Mutating a nanobody against ferrous iron transport protein A

The target is ferrous iron transport protein A from a Deltaproteobacteria bacterium.

Target sequence: MPPLSTLPAGESGEIAAINADHHTISRLHSTGFSVQTQVQMIQNTGKGPLIVFVRGTEIALGRREADSIMITGTNSLEEAEK

Starting nanobody, numbered sequentially along the chain: QVQLQESGGGLEQPGGSLRLSCATSGVFGPGDQFGWYRQAPGKQRELVATFDSEGDTNYADFVEGRFTISRDNAKNTVYLQMNGLRPEDTAVYYCHALIEDEDSGLFDRYWGQGTQVTVSS

Here is the predicted structure of the unmutated complex.
């Protein structure tokens, strides 16, 4: 499963896992990043911060944090169960 | 608190040039990113260009080499040089900053007030 940091701008995926320490997981959860949540990449220039759309809002996060978020279902907004 | 103030917008003819400026109230830190977005009437705001603290730039595909983002370190000012202007470049242009919160790894987002760019036909 690729990390969120590799998702190209304009593409979407589903959060499959968050491989981070407890403090980081707690902050990501409170921001709206949780397993099975859809995420769309808004801005990914290959370096520096990323901007994603998640749960109806745009969130800016560091690449280190995005490296810890594993995604599935890239290139599609449809759920696997459709 | 970061404040962003744009200037340099105006009316131009097709093929003309404008230089947008964004004065910032702070110094650039490691991890920070500055950029320009635009929003035309009835459209969503879209990225134009970014500039990070390492000097790396990125441009939207529609820029097609016509715009250049740059920075003056001494003045804490970010610029967008716009050449080869087209009517479809007509929009409000916004300065945008992502300022790192190193404790959380999240970024605070800041916007300027916007400056109007109008390219007549």
């Amino acid at each position: 499963m690729p990390p969120l940091s590799t998702l190209p701008a304009g593409e979407s995926g589903e959060i499959a896992a968050i491989n981070a320490d407890h403090h980081t997981i707690s902050r990501l959860h409170s921001t709206g990043f949780s397993v099975q949540t859809q995420v769309q990449m808004i801005q990914n220039t290959g370096k520096g911060p990323l901007i994603v759309f998640v749960r109806g809002t745009e969130i800016a996060l560091g690449r280190r944090e995005a490296d810890s978020i594993m995604i599935t279902g890239t290139n599609s907004l449809e759920e696997a169960e459709k | 608190q970061v404040q962003l103030q744009e200037s340099g917008g105006g009316l131009e003819q097709p093929g003309g040039s404008l230089r947008l400026s964004c004065a910032t109230s702070g110094v650039f830190g490691p991890g920070d990113q500055f950029g320009w977005y635009r929003q035309a009437p009835g459209k969503q705001r879209e990225l134009v260009a970014t500039f990070d603290s390492e000097g790396d730039t990125n441009y939207a595909d529609f820029v097609e080499g016509r715009f250049t983002i740059s920075r003056d370190n001494a003045k804490n000012t970010v610029y967008l040089q716009m050449n080869g202007l087209r009517p479809e470049d007509t929009a409000v242009y916004y300065c945008h900053a992502l300022i790192e919160d190193e404790d959380s790894g999240l970024f605070d987002r800041y916007w300027g007030q916007g400056t109007q760019v109008t390219v007549s036909s």

Every structure and outcome here is a computed prediction, and none has been checked by experiment.

1. The first mutant is Leu98→Phe + Arg109→Gln, in the binder's CDR3 loop. Leu98 rests against target Pro49 and Ile51, while Arg109 touches target Ile51 and Ala60 and forms a salt bridge with Glu58. Relative to the parent, meaning the best design so far, the predicted effect is negative. No reliable binding pose emerges, so contacts cannot show which mutation is responsible.

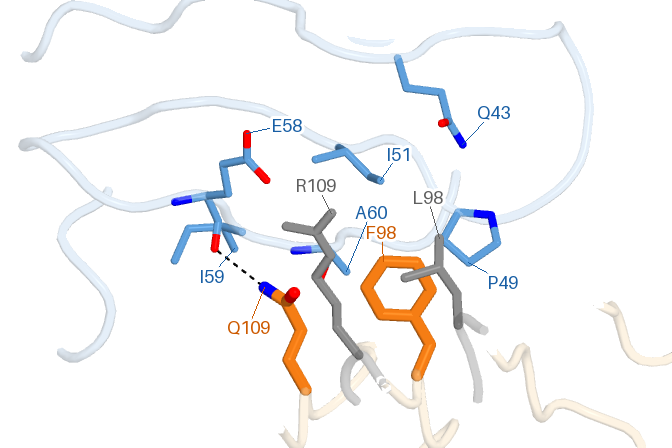
Leu98→Phe + Arg109→Gln near target Pro49, Ile51 and Glu58, with old side chains gray, new ones orange and target residues blue. Only one of the repeated predictions is pictured each time, with dashes for its possible hydrogen bonds; the description keeps to bonds found in a majority of the models.

2. Gly105→Arg + Leu106→Tyr alters a glycine whose backbone hydrogen-bonds to that of target Gly62, and a leucine lying against target Leu61. The pair is predicted to be harmful. Again the binder cannot be placed with confidence. Larger side chains may disturb the backbone pairing with this target strand.

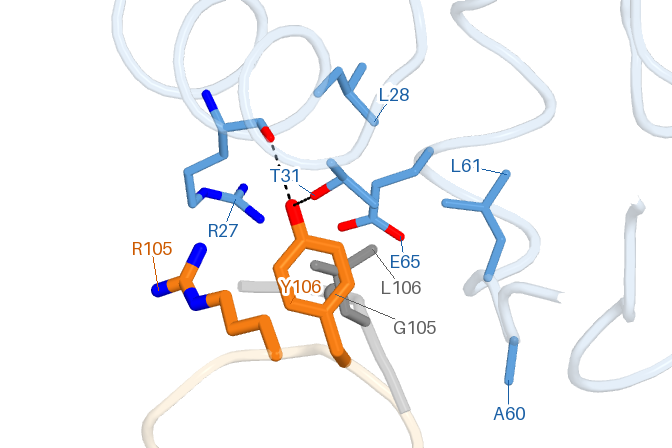
Gly105→Arg + Leu106→Tyr near target Arg27, Thr31, Leu61 and Glu65.

3. In CDR2, Asp56→Gln + Asn58→His replaces the salt-bridge partner of target Lys47 and a residue touching target Thr45. The predicted effect is neutral, and the parent stays. Gln56 lies against Lys47 without pairing charges, and His58 still meets Thr45, which suggests that this salt bridge is dispensable here.

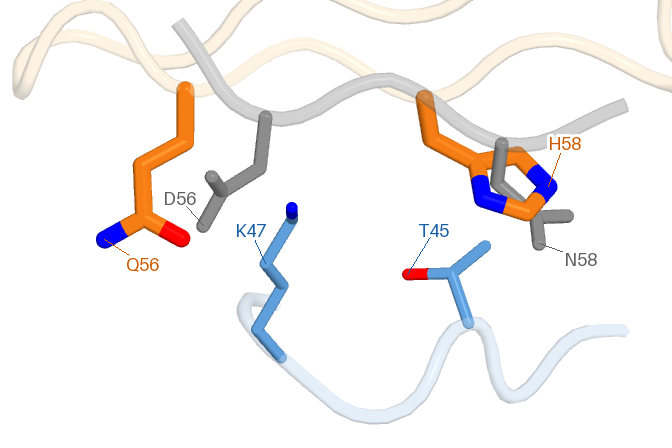
Asp56→Gln + Asn58→His beside target Thr45 and Lys47.

4. His96→Asn + Leu98→Tyr changes a histidine that grazes target Ile51 and the leucine on target Pro49 and Ile51. This mutant is predicted to be harmful. It has no dependable pose. Like the first mutant it puts a ring at position 98, hinting at a poor fit, though neither tests that mutation alone.

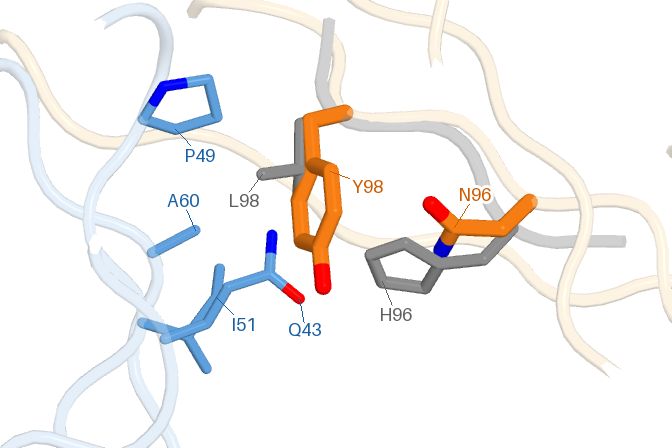
His96→Asn + Leu98→Tyr near target Gln43, Pro49 and Ile51.

5. Gly31→Asn + Leu106→Phe involves a CDR1 glycine that skims target Pro49 and the leucine on target Leu61. The predicted effect is positive, and this mutant becomes the parent. Asn31 remains peripheral, but Phe106 reaches target Leu28, Thr31 and Ile59 as well as Leu61. The ring probably supplies the gain by covering a largely nonpolar patch between helix and strand, although Asn31 may contribute.

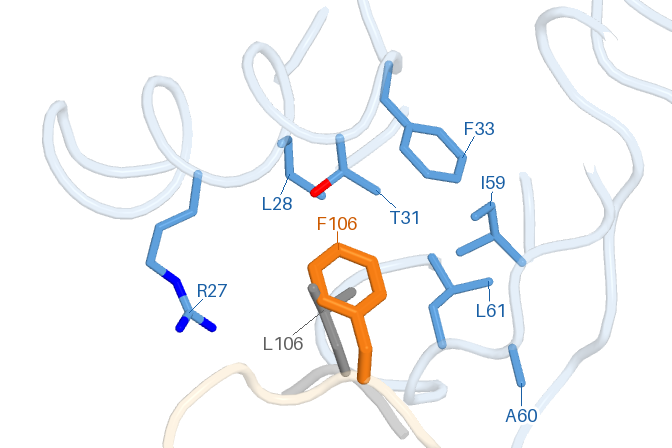
Leu106→Phe among target Leu28, Thr31, Ile59 and Leu61.

6. Phe106→Ile + Arg109→Val exchanges that ring, and the arginine on target Ile51, Glu58 and Ala60, for smaller branched residues. The combination is predicted to be harmful. Ile106 keeps only Thr31, and Val109 hardly reaches Ala60. Binder Leu47 leaves target Gln43, and binder Ser104 trades a hydrogen bond to target Arg27 for simple packing. Reduced coverage of the nonpolar surface is a likely cause.

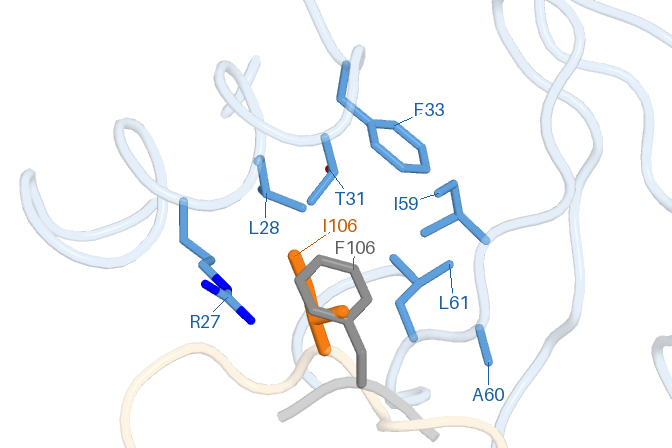
Phe106→Ile among target Leu28, Thr31, Ile59 and Leu61.

7. Glu102→Gly + Arg109→Gln changes a CDR3 glutamate with no stable target contact and the same arginine, salt-bridged to target Glu58. The predicted effect is strongly positive, and both mutations are carried forward. Gln109 hydrogen-bonds to Glu58, Gly102 makes no lasting contact, and target Arg27 gains packing from binder Phe106 while losing its hydrogen bond with binder Ser104. A compact polar partner may suit Glu58, or glycine may relax the loop. Since Gln109 also appears in the first mutant, suspicion there shifts toward Phe98.

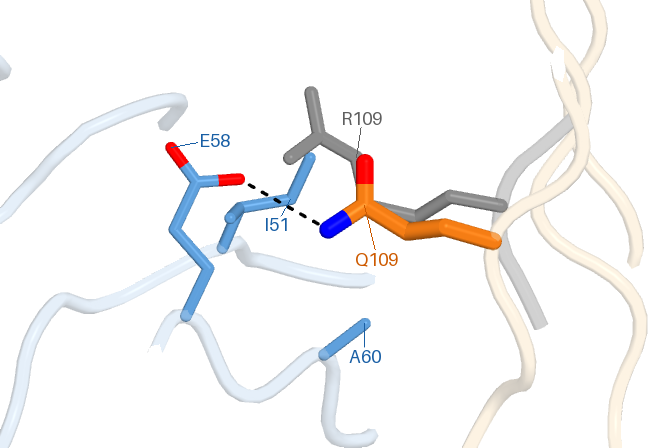
Arg109→Gln beside target Ile51, Glu58 and Ala60.

8. His96→Thr + Gln109→Leu replaces a histidine lightly touching target Gln43 and Ile51, and the glutamine bonded to target Glu58. This is predicted to be very harmful. Thr96 has no steady contact, and Leu109 settles on Ile51. Binder Asp56 stops packing against target Lys47. New salt bridges, from binder Arg45 to target Glu58 and from binder Asp52 and Glu54 to Lys47, do not compensate. Leucine's inability to hydrogen-bond with Glu58 may matter, as may losing the histidine.

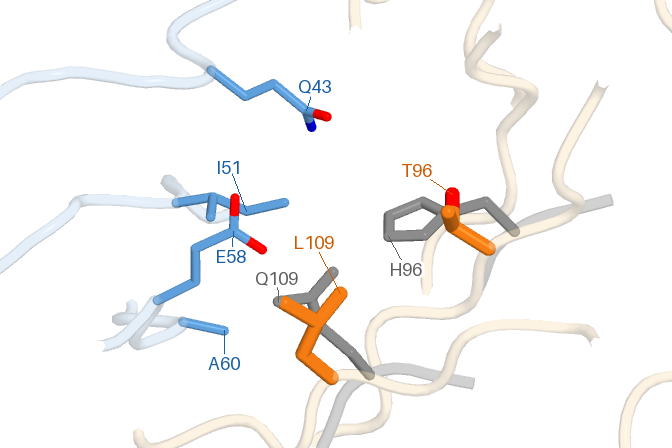
His96→Thr + Gln109→Leu near target Gln43, Ile51 and Glu58.

9. In Gln33→Arg + Asp56→Tyr, the original CDR1 glutamine hydrogen-bonds to target Gln43 and touches Pro49, while the aspartate pairs with target Lys47. A large negative effect is predicted. Arg33 keeps Pro49 but bonds instead to target Thr45 and the backbone of Lys47 and Pro49. Tyr56 only brushes Lys47, and binder Leu47 loses Gln43. The new hydrogen bonds apparently cannot replace what is given up.

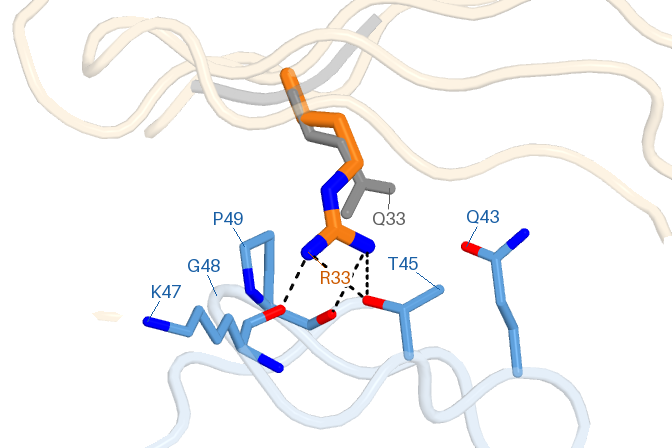
Gln33→Arg beside target Gln43, Thr45, Lys47 and Pro49.

10. Glu54→Asp + Asp101→Ile changes a CDR2 residue with no stable contact in this parent and a CDR3 aspartate salt-bridged to target Arg27. The pair is predicted to be helpful and gives the new parent. Neither new residue holds a target contact, but binder Leu98 gains target Ala60 and binder Phe107 stops packing against target Gly62. CDR3 may sit a little differently, though the contacts do not clearly explain the gain.

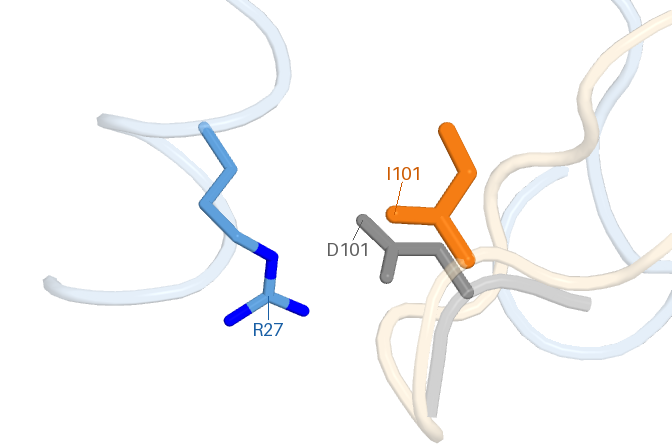
Asp101→Ile near target Arg27.

11. Asp54→Glu + Ser104→Val restores glutamate at a position without steady contact and replaces a serine grazing target Arg27 and Glu65. The predicted effect is strongly negative. Glu54 remains unengaged, while Val104 presses against Arg27. Earlier parents tolerate Glu54, so valine is the likelier culprit, perhaps because a branched, nonpolar residue suits neither the loop's shape nor its charged neighbors.

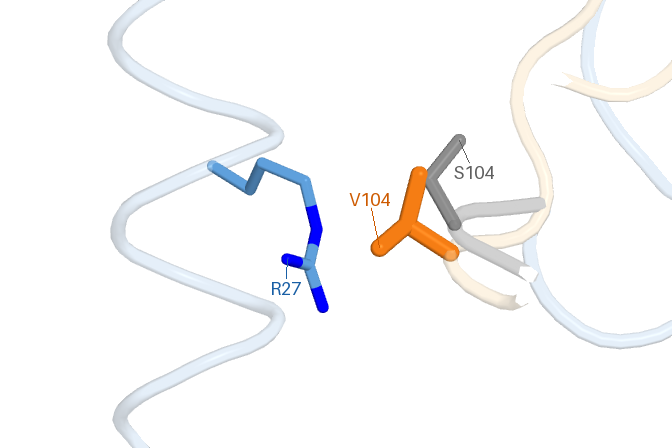
Ser104→Val near target Arg27.

12. Asp54→Arg + Leu98→Tyr reverses the charge at that unengaged position and replaces the leucine on target Pro49, Ile51 and Ala60. Together they are predicted to be very harmful. Arg54 finds no stable partner. Tyr98 keeps the packing and hydrogen-bonds to target Gln43, but binder Gln33 and Leu47 both lose Gln43, and binder Asp56 loses its salt bridge to target Lys47. Tyrosine may displace the existing partners of Gln43, and arginine may repel Lys47.

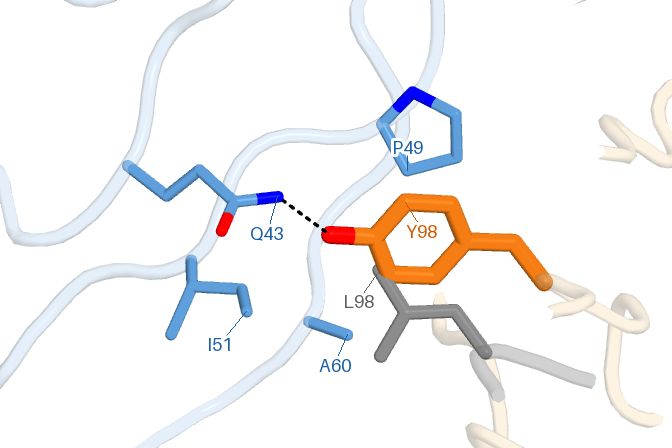
Leu98→Tyr among target Gln43, Pro49, Ile51 and Ala60.

13. Phe106→Thr + Phe107→Leu changes adjacent rings. Phe106 covers target Leu28, Thr31, Ile59 and Leu61, while Phe107 lies on target Pro49, Ala60 and Leu61 and pairs backbones with Ala60. The predicted effect is negative and large. No trustworthy pose remains, consistent with one or both rings anchoring the interface.

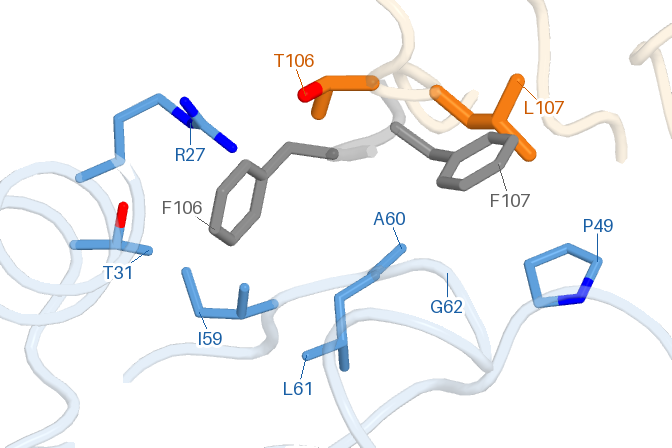
Phe106→Thr + Phe107→Leu laid onto the parent's pose, near target Thr31, Pro49, Ala60 and Leu61.

14. Asn58→Phe + Leu98→Met alters the asparagine on target Thr45 and the leucine on target Pro49, Ile51 and Ala60. This mutant is predicted to be very harmful. Phe58 still touches Thr45, Met98 loses only Ala60, and binder Phe107 regains target Gly62. Leucine's branched shape may fit better, but such modest shifts do not explain so large an effect.

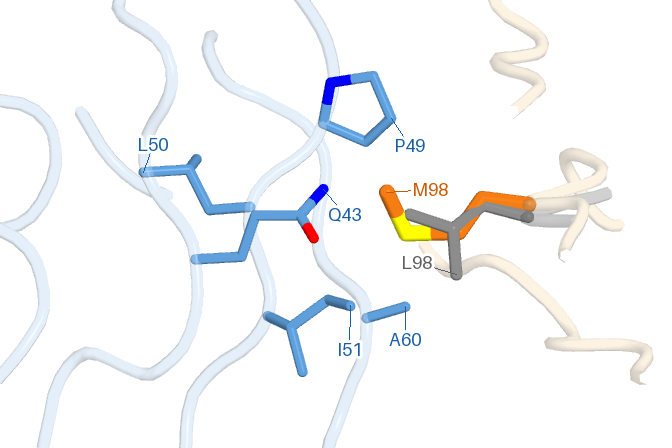
Leu98→Met near target Pro49, Ile51 and Ala60.

15. Gln33→Leu + Asn58→Ser replaces the glutamine on target Gln43 and Pro49 and the asparagine on target Thr45. A negative effect is predicted. Both positions keep their packing and binder Phe107 picks up target Gly62, but Leu33 cannot hydrogen-bond to Gln43. Arg33 also gives up that bond, making its loss a plausible shared cause.

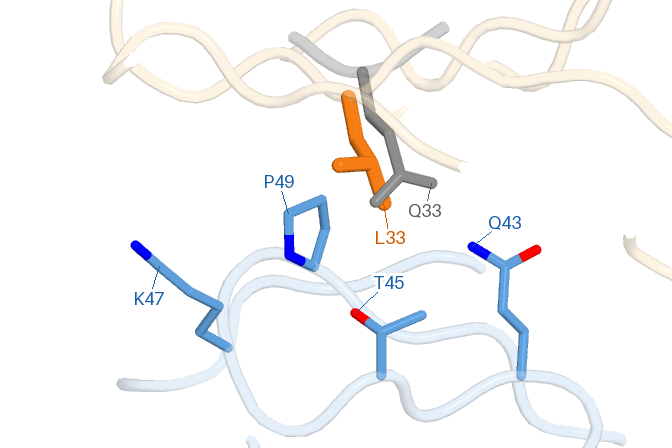
Gln33→Leu beside target Gln43, Thr45 and Pro49.

16. Asn58→Phe + Phe107→Val changes the contact with target Thr45 and the ring on target Pro49, Ala60 and Leu61. The pair is predicted to be very harmful. Both new residues touch the same neighbors, but Val107 lacks the backbone hydrogen bond to Ala60. Binder Gln33, Leu98 and Phe106 also lose target Pro49, Ala60 and Thr31, respectively. The ring may seat the whole interface, although Phe58, present in two strongly disfavored mutants, could share the blame.

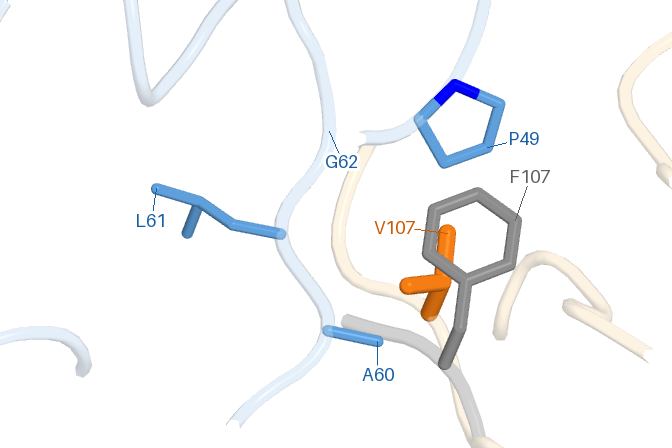
Phe107→Val beside target Pro49, Ala60, Leu61 and Gly62.

The best design is mutant 10, predicted to be far better than the start. It carries Gly31→Asn + Glu54→Asp + Asp101→Ile + Glu102→Gly + Leu106→Phe + Arg109→Gln.

Final sequence: QVQLQESGGGLEQPGGSLRLSCATSGVFGPNDQFGWYRQAPGKQRELVATFDSDGDTNYADFVEGRFTISRDNAKNTVYLQMNGLRPEDTAVYYCHALIEIGDSGFFDQYWGQGTQVTVSS

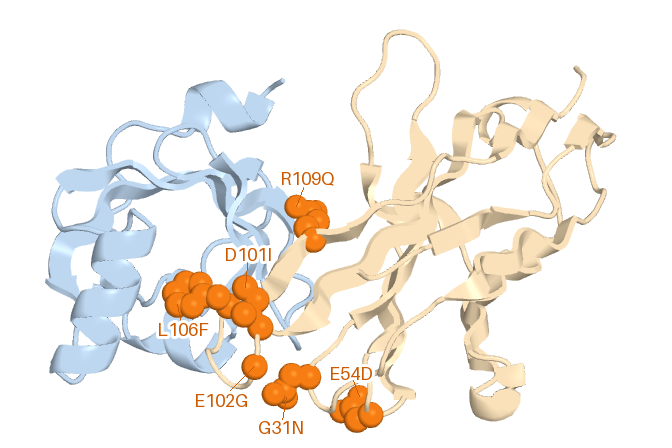
The final complex, with the target pale blue, the binder pale orange and side chains that differ from the start as orange spheres.

The predictions favor a CDR3 that pairs its backbone with target Ala60 and Gly62, through binder Phe107 and Gly105, and covers the nonpolar surface around them. That calls for phenylalanine at 106, between the target's helix and strand, phenylalanine at 107, and leucine at 98 over target Pro49 and Ile51. Around this core they favor neutral hydrogen-bonding partners: binder Gln109 for target Glu58, and binder Gln33 for target Gln43, which the unchanged framework residues Tyr37 and Leu47 also contact.

Because mutations come in pairs, each single-position preference is an inference. The predictions argue against shrinking either ring, placing an aromatic residue or methionine at 98, making 33 or 109 nonpolar, and using arginine at 33 or valine at 104. They give little reason to chase salt bridges, since two helpful mutants each lose one and a very harmful mutant gains several.